Student: The target is the head-closure protein: MSKTRQEFEELTELFNEFDIGQDPGENFTFSNPGGDWSPSNPNPTQETKQGRALVRYFSSREVQGAVQTGDASLLVRNDEYEGFTFSQNTTAVDDLGQYWSVIGVDRPPKYIVTMLHVRPL
The starting binder is: SEKLKEAIKEFLEEYAKKKGLDVEEFIEKTLEQIEDEFDDIEEMLVPQGRKSYFVIVDVDDLPYLLKIKYDKDKDEYKAKMALLVLEDDN

This is the structural model for those sequences.
Amino acid sequence: MSKTRQEFEELTELFNEFDIGQDPGENFTFSNPGGDWSPSNPNPTQETKQGRALVRYFSSREVQGAVQTGDASLLVRNDEYEGFTFSQNTTAVDDLGQYWSVIGVDRPPKYIVTMLHVRPL
Amino acid sequence: SEKLKEAIKEFLEEYAKKKGLDVEEFIEKTLEQIEDEFDDIEEMLVPQGRKSYFVIVDVDDLPYLLKIKYDKDKDEYKAKMALLVLEDDN
């Protein structure tokens, strides 16, 4: 087994130690809008993906500038959301019934996670 | 605040030993990035009742996820840490 594969497995095991999805509000359904209506797309449907995320609400010190009260940062594993693209058009509902709008996406190179800035709807 | 700091230091020591890192250096570099946040973290976890808090810290150009939980039944803080990148060394 190559060194890169061993490190990937260790990172996956370490990431799983966070028990993501066991706390309330850590299970999400994300939705992207469907395409525009056209003769070749007569019934546009939303693209959805269910998955887990860690949630961090911003502190009162952080609420300034582009960050508003109630905003949160979500951390998602990239391998859980293969084939789904997060964007500023993405919305979500969590398992507590809170609706969110994605207003920022940060996916640095080489990271195995994506950070989302979300705002309550 | 002192209870949270001590719990985080104890966790970082165990984590650094497990990973073969320089223990004192790892603790110092990690705490430098989060010590100003300890009051905010305590406010979120205890009086506001949030289940957990996470932050990303960079130590020696490697990003780590640090997650902090408060166990209200035991009046204890717990932490977990994970490296957020795959090292590309071959």

Tutor: All structures and outcomes here are model predictions, untested by experiment.

Student: The first round changes binder K to H at position 69, in strand 2, where lysine grazes target F18, D19 and D23. Does this improve predicted binding?

Tutor: No, it's roughly neutral. Histidine only brushes target F18, apparently swapping one marginal contact for another. The starting design remains the running best.

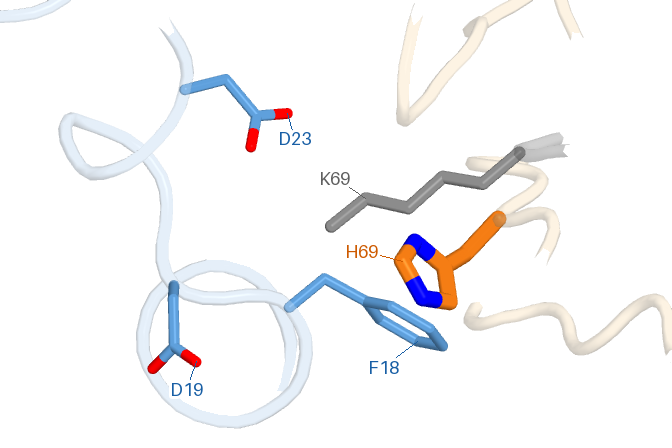
K to H at position 69 near target F18, D19 and D23, with the old side chain gray, the new orange and target residues blue. Dashes in these pictures mark polar contacts in a single prediction; some don't hold up in repeat predictions, and the text doesn't count them.

Student: Next come I to T at position 27, which has no steady target contact, and V to T at position 85, a loop residue against target K110 and Y111. Is affinity expected to increase?

Tutor: No; little change is expected. Binder T27 stays uninvolved, and T85 keeps only target Y111. Threonine's valine-like shape may suffice there.

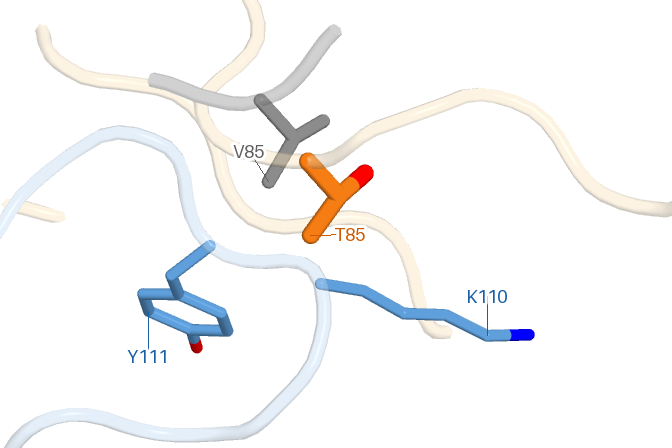
V to T at position 85, with target K110 and Y111.

Student: Take R to K at position 50, beside target Y57, with F to Y at position 54. That strand 1 phenylalanine contacts target L54, V55, R56 and L75. Is predicted binding enhanced?

Tutor: No, essentially unaltered. Binder K50 retains target Y57, while Y54 lies against target F18 and L54 and loses a backbone hydrogen bond to R56. The new contact may offset the losses.

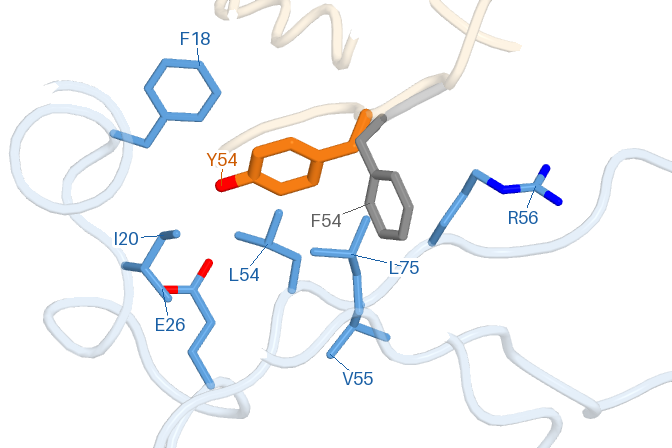
F to Y at position 54, with target F18, L54, R56 and L75.

Student: Does P to I at position 63, where strand 2 rests on target Y111, improve modelled binding?

Tutor: No, it makes it worse. Isoleucine still meets target Y111, so the contacts don't explain the drop.

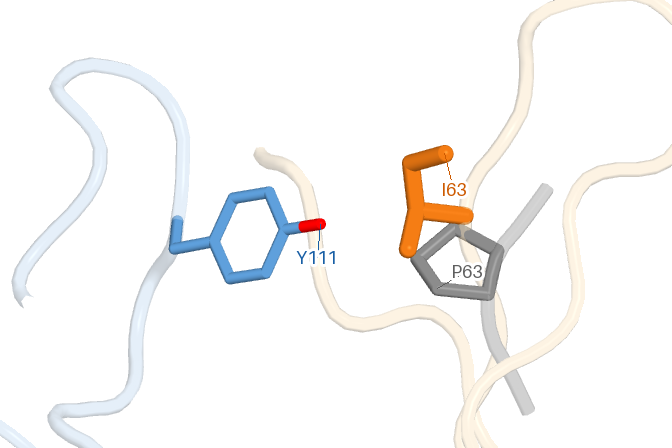
P to I at position 63, with target Y111.

Student: Consider M to W at position 44, against target S59, and K to G at position 80, against target E17 and F18. Is higher affinity expected?

Tutor: No; it should stay similar. Binder W44 leans on target Y57, and G80 merely skims L14 and F18. Neither old side chain seems essential, though their effects could cancel.

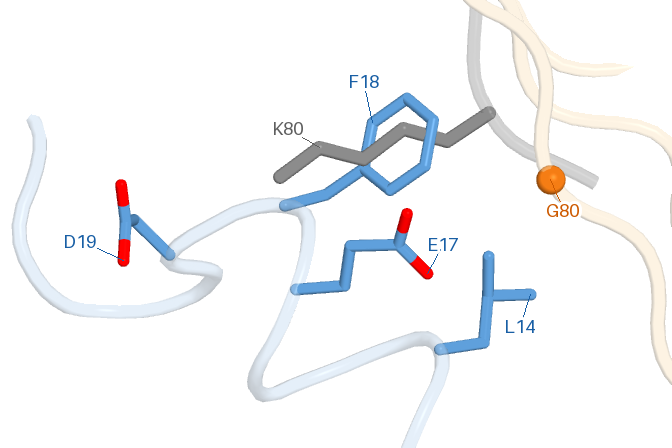
K to G at position 80, with target L14, E17 and F18.

Student: Is predicted binding enhanced by P to N at position 63, the proline on target Y111?

Tutor: No, diminished. Asparagine adds a hydrogen bond to target Y111, but binder I56 loses target M115. Proline's rigid ring may set the local geometry.

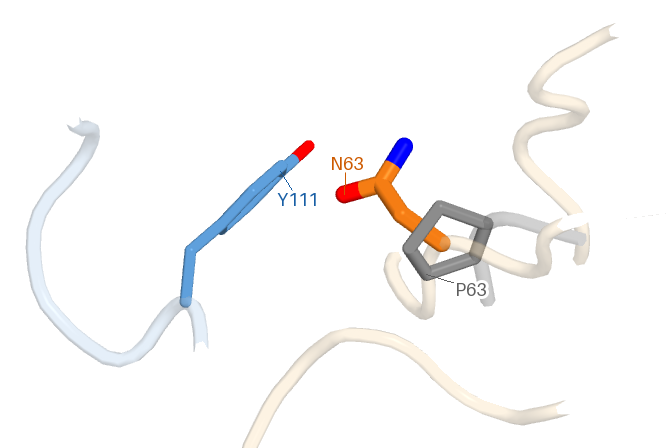
P to N at position 63, with target Y111.

Student: Now Y to L at position 53, which hydrogen-bonds to target R56, and L to Y at position 83, which grazes target I112. Does predicted binding improve?

Tutor: No, it's about level. Binder L53 gives up that bond, while Y83 reaches target K3 and E7, and binder E37 pairs with target R56. Gains and losses plausibly balance.

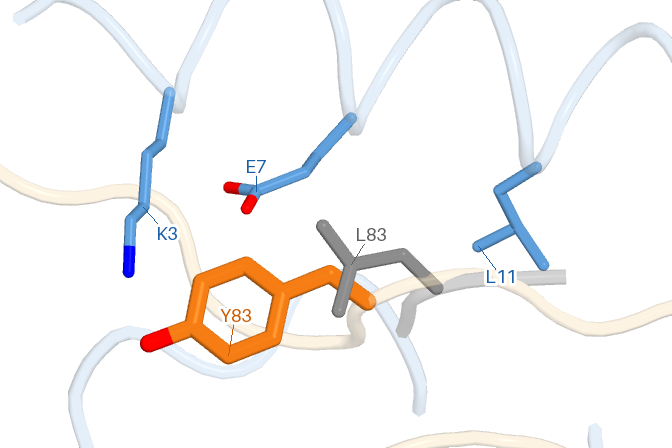
L to Y at position 83, with target K3, E7 and L11.

Student: What about D to A at position 36, whose backbone bonds to target R61, with L to E at position 83, near target I112? Is affinity expected to rise?

Tutor: No; no real change is expected. Alanine keeps the bond, which needs no particular side chain, and binder E83 remains peripheral.

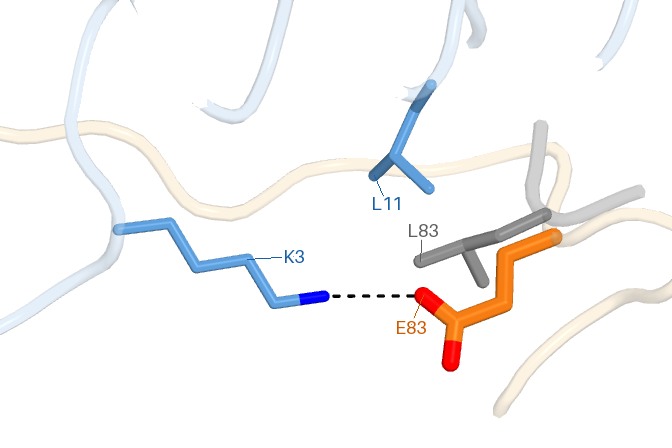
L to E at position 83, with target K3 and L11.

Student: Is modelled binding enhanced by D to L at position 89, a tail residue brushing target K3 and T4?

Tutor: No, practically unchanged. Leucine settles against target K3, probably too exposed a contact to matter.

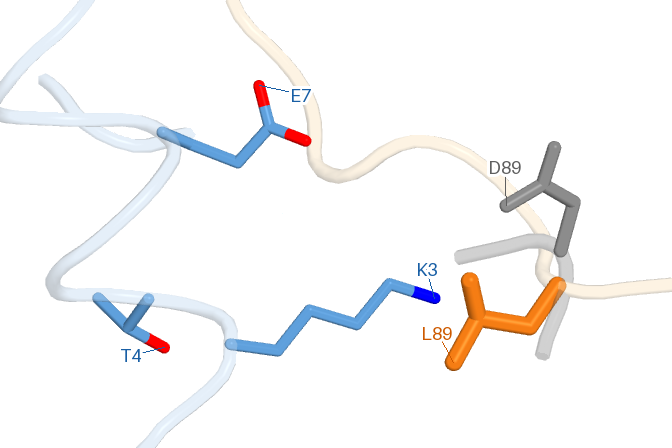
D to L at position 89, with target K3, T4 and E7.

Student: Does P to E at position 63, again beside target Y111, improve predicted binding?

Tutor: No, it worsens it. Glutamate hydrogen-bonds to target Y111, and binder I56 loses target M115. With hydrophobic, polar and charged replacements all falling short, proline's shape or rigidity seems to be what counts.

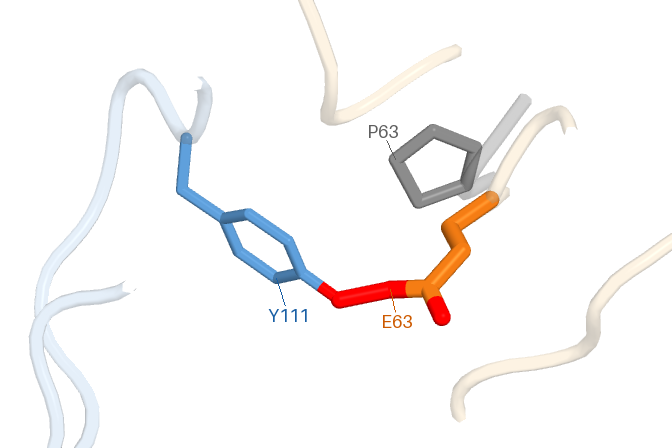
P to E at position 63, with target Y111.

Student: Next are M to H at position 44, against target S59, and L to M at position 86, against target F8 and I112. Is an affinity gain expected?

Tutor: No; about the same is expected. Binder H44 hardly reaches target Y57. Binder M86 keeps both partners, adding target T4 and a backbone bond to K110, so another flexible hydrophobic residue appears to fit.

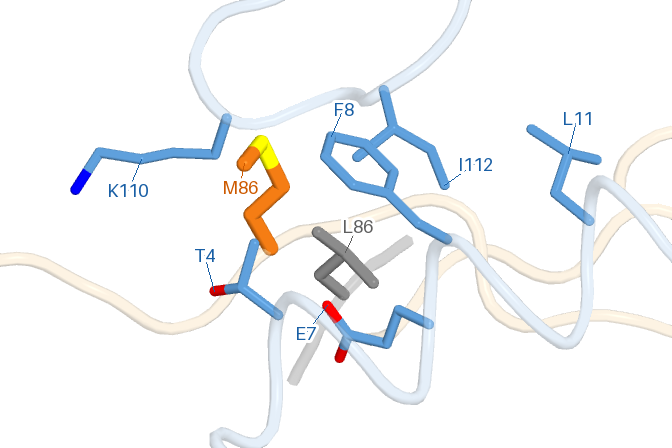
L to M at position 86, with target T4, F8, K110 and I112.

Student: Take K to R at position 67, in strand 2. Lysine lies against target F18 and L54 and forms salt bridges with D23 and E26. Is predicted binding enhanced?

Tutor: Yes, enhanced, and this becomes the running best. Arginine keeps target E26 and L54, and now contacts L14 and hydrogen-bonds to its backbone. Its broad guanidinium group can probably serve an acid and a backbone carbonyl together.

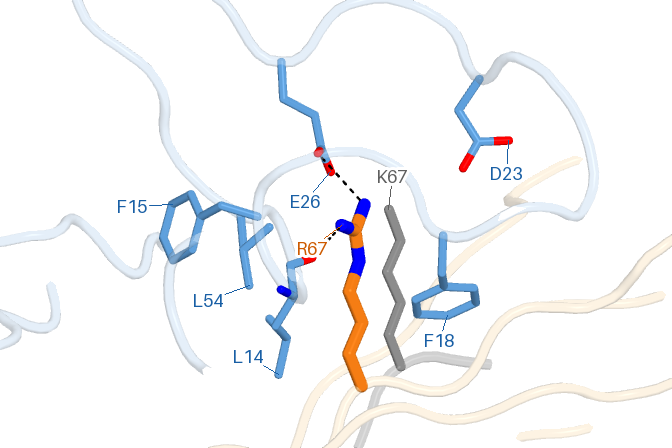
K to R at position 67, with target L14, F18, D23, E26 and L54.

Student: On that design, try Y to F at position 70, without steady target contact, and D to H at position 71, grazing target I20. Does modelled binding improve?

Tutor: No, it gets worse. Binder F70 stays uninvolved and H71 presses on target I20, but the binder shifts, and its Y15 and A82 lose target E10. That shift may be the cost, and either substitution could cause it.

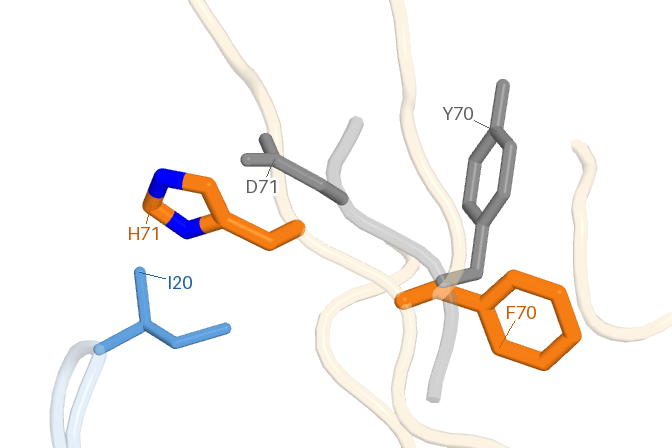
D to H at position 71 and Y to F at position 70, with target I20.

Student: Now R to K at position 50, beside target Y57, and L to F at position 84. That loop leucine contacts target Y111 and V113 and bonds backbone to backbone with I112. Is affinity expected to increase?

Tutor: No; a large decrease is expected. Both side chains keep their partners, but the bond to target I112 disappears, and binder R67 loses target L14. The bulky ring may pry the backbones apart. Lysine at 50 was tolerated in an earlier pair, which casts suspicion on F84 without isolating it.

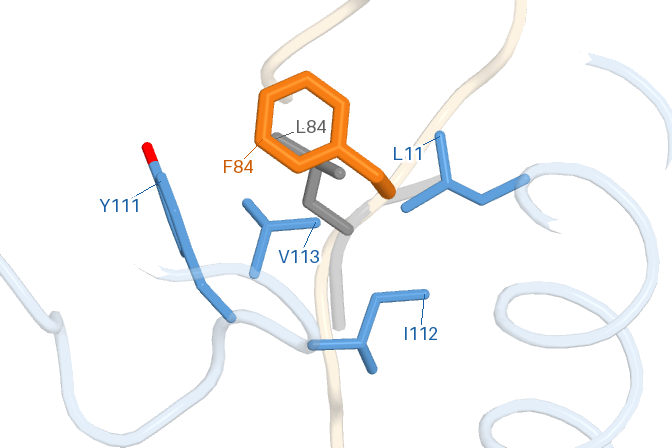
L to F at position 84, with target Y111, I112 and V113.

Student: Consider F to I at position 54, against target L54, V55, R56, S73 and L75, with R to W at position 67, which bonds to target L14 and E26. Is predicted binding enhanced?

Tutor: No, diminished. Binder I54 reaches only target L54 and R56. Binder W67 contacts target F18, I20 and L54 but forfeits arginine's salt bridge and hydrogen bond. Either loss could be responsible.

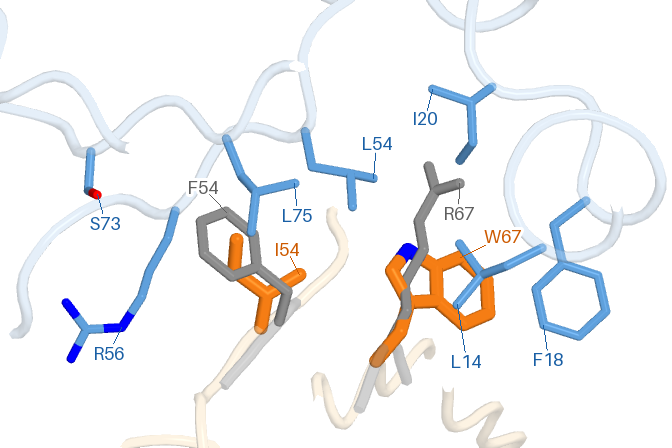
R to W at position 67 and F to I at position 54, with target L14, F18, L54 and R56.

Student: Next, M to L at position 44, skimming target Y57 and S59, and F to W at position 54, on the patch around target L54 and L75. Does predicted binding improve?

Tutor: Yes, and both carry into the new running best. Binder L44 has no steady contact. Binder W54 spans target L54, R56, S73, L74 and L75, hydrogen-bonding to the L54 backbone. Nearby, binder R50 and S52 gain bonds to target I20 and D23. Tryptophan's larger ring and NH donor plausibly help, though the substitutions aren't separated.

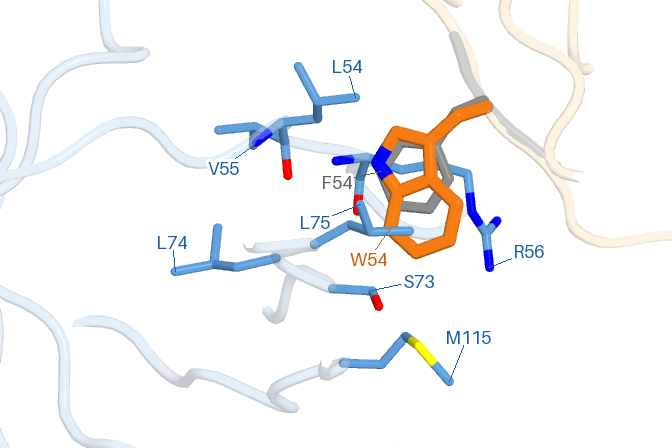
F to W at position 54, with target L54, R56, S73, L74 and L75.

Student: Take Y to M at position 15, which hydrogen-bonds from helix 1 to target E10, and S to E at position 52, which hydrogen-bonds to target D23. Is higher affinity expected?

Tutor: No; a decrease is expected. Binder M15 loses contact, E52 sits near the like-charged target E26, and W54 loses its bond to target L54. Lost bonds and repulsion could both contribute.

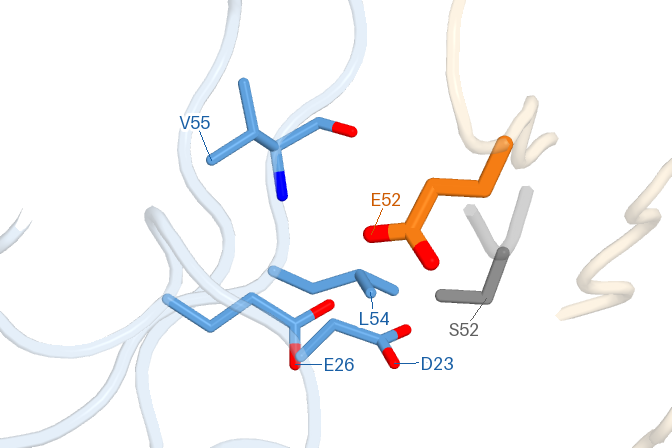
S to E at position 52, with target D23 and E26.

Student: Which design is best overall?

Tutor: The one combining K to R at position 67, M to L at position 44 and F to W at position 54. It is predicted to bind far better than the start, with a confidently modelled interface: SEKLKEAIKEFLEEYAKKKGLDVEEFIEKTLEQIEDEFDDIEELLVPQGRKSYWVIVDVDDLPYLLRIKYDKDKDEYKAKMALLVLEDDN

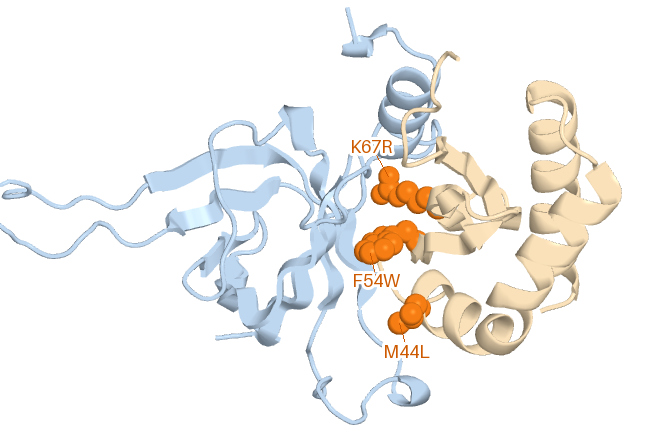
The whole final complex, target pale blue and binder pale orange, with side chains that differ from the start as orange spheres.

Student: What does this target want from a binder?

Tutor: The predictions favor tryptophan at binder position 54, covering the strand surface around target L54 and L75, and arginine at 67, linking the target's L14 backbone with its acidic loop. They favor proline at 63 against target Y111, leucine at 84 with its backbone bond to target I112, and leucine or methionine at 86 against target F8. Binder Y15 and S52 supply hydrogen bonds that seem worth keeping, while positions 44, 83 and 89 look tolerant.

They argue against replacing that proline. Less certainly, since these came from paired substitutions, they disfavor a bulky ring at 84, a smaller side chain at 54, an uncharged one at 67, an acid at 52, and changing 70 and 71 together.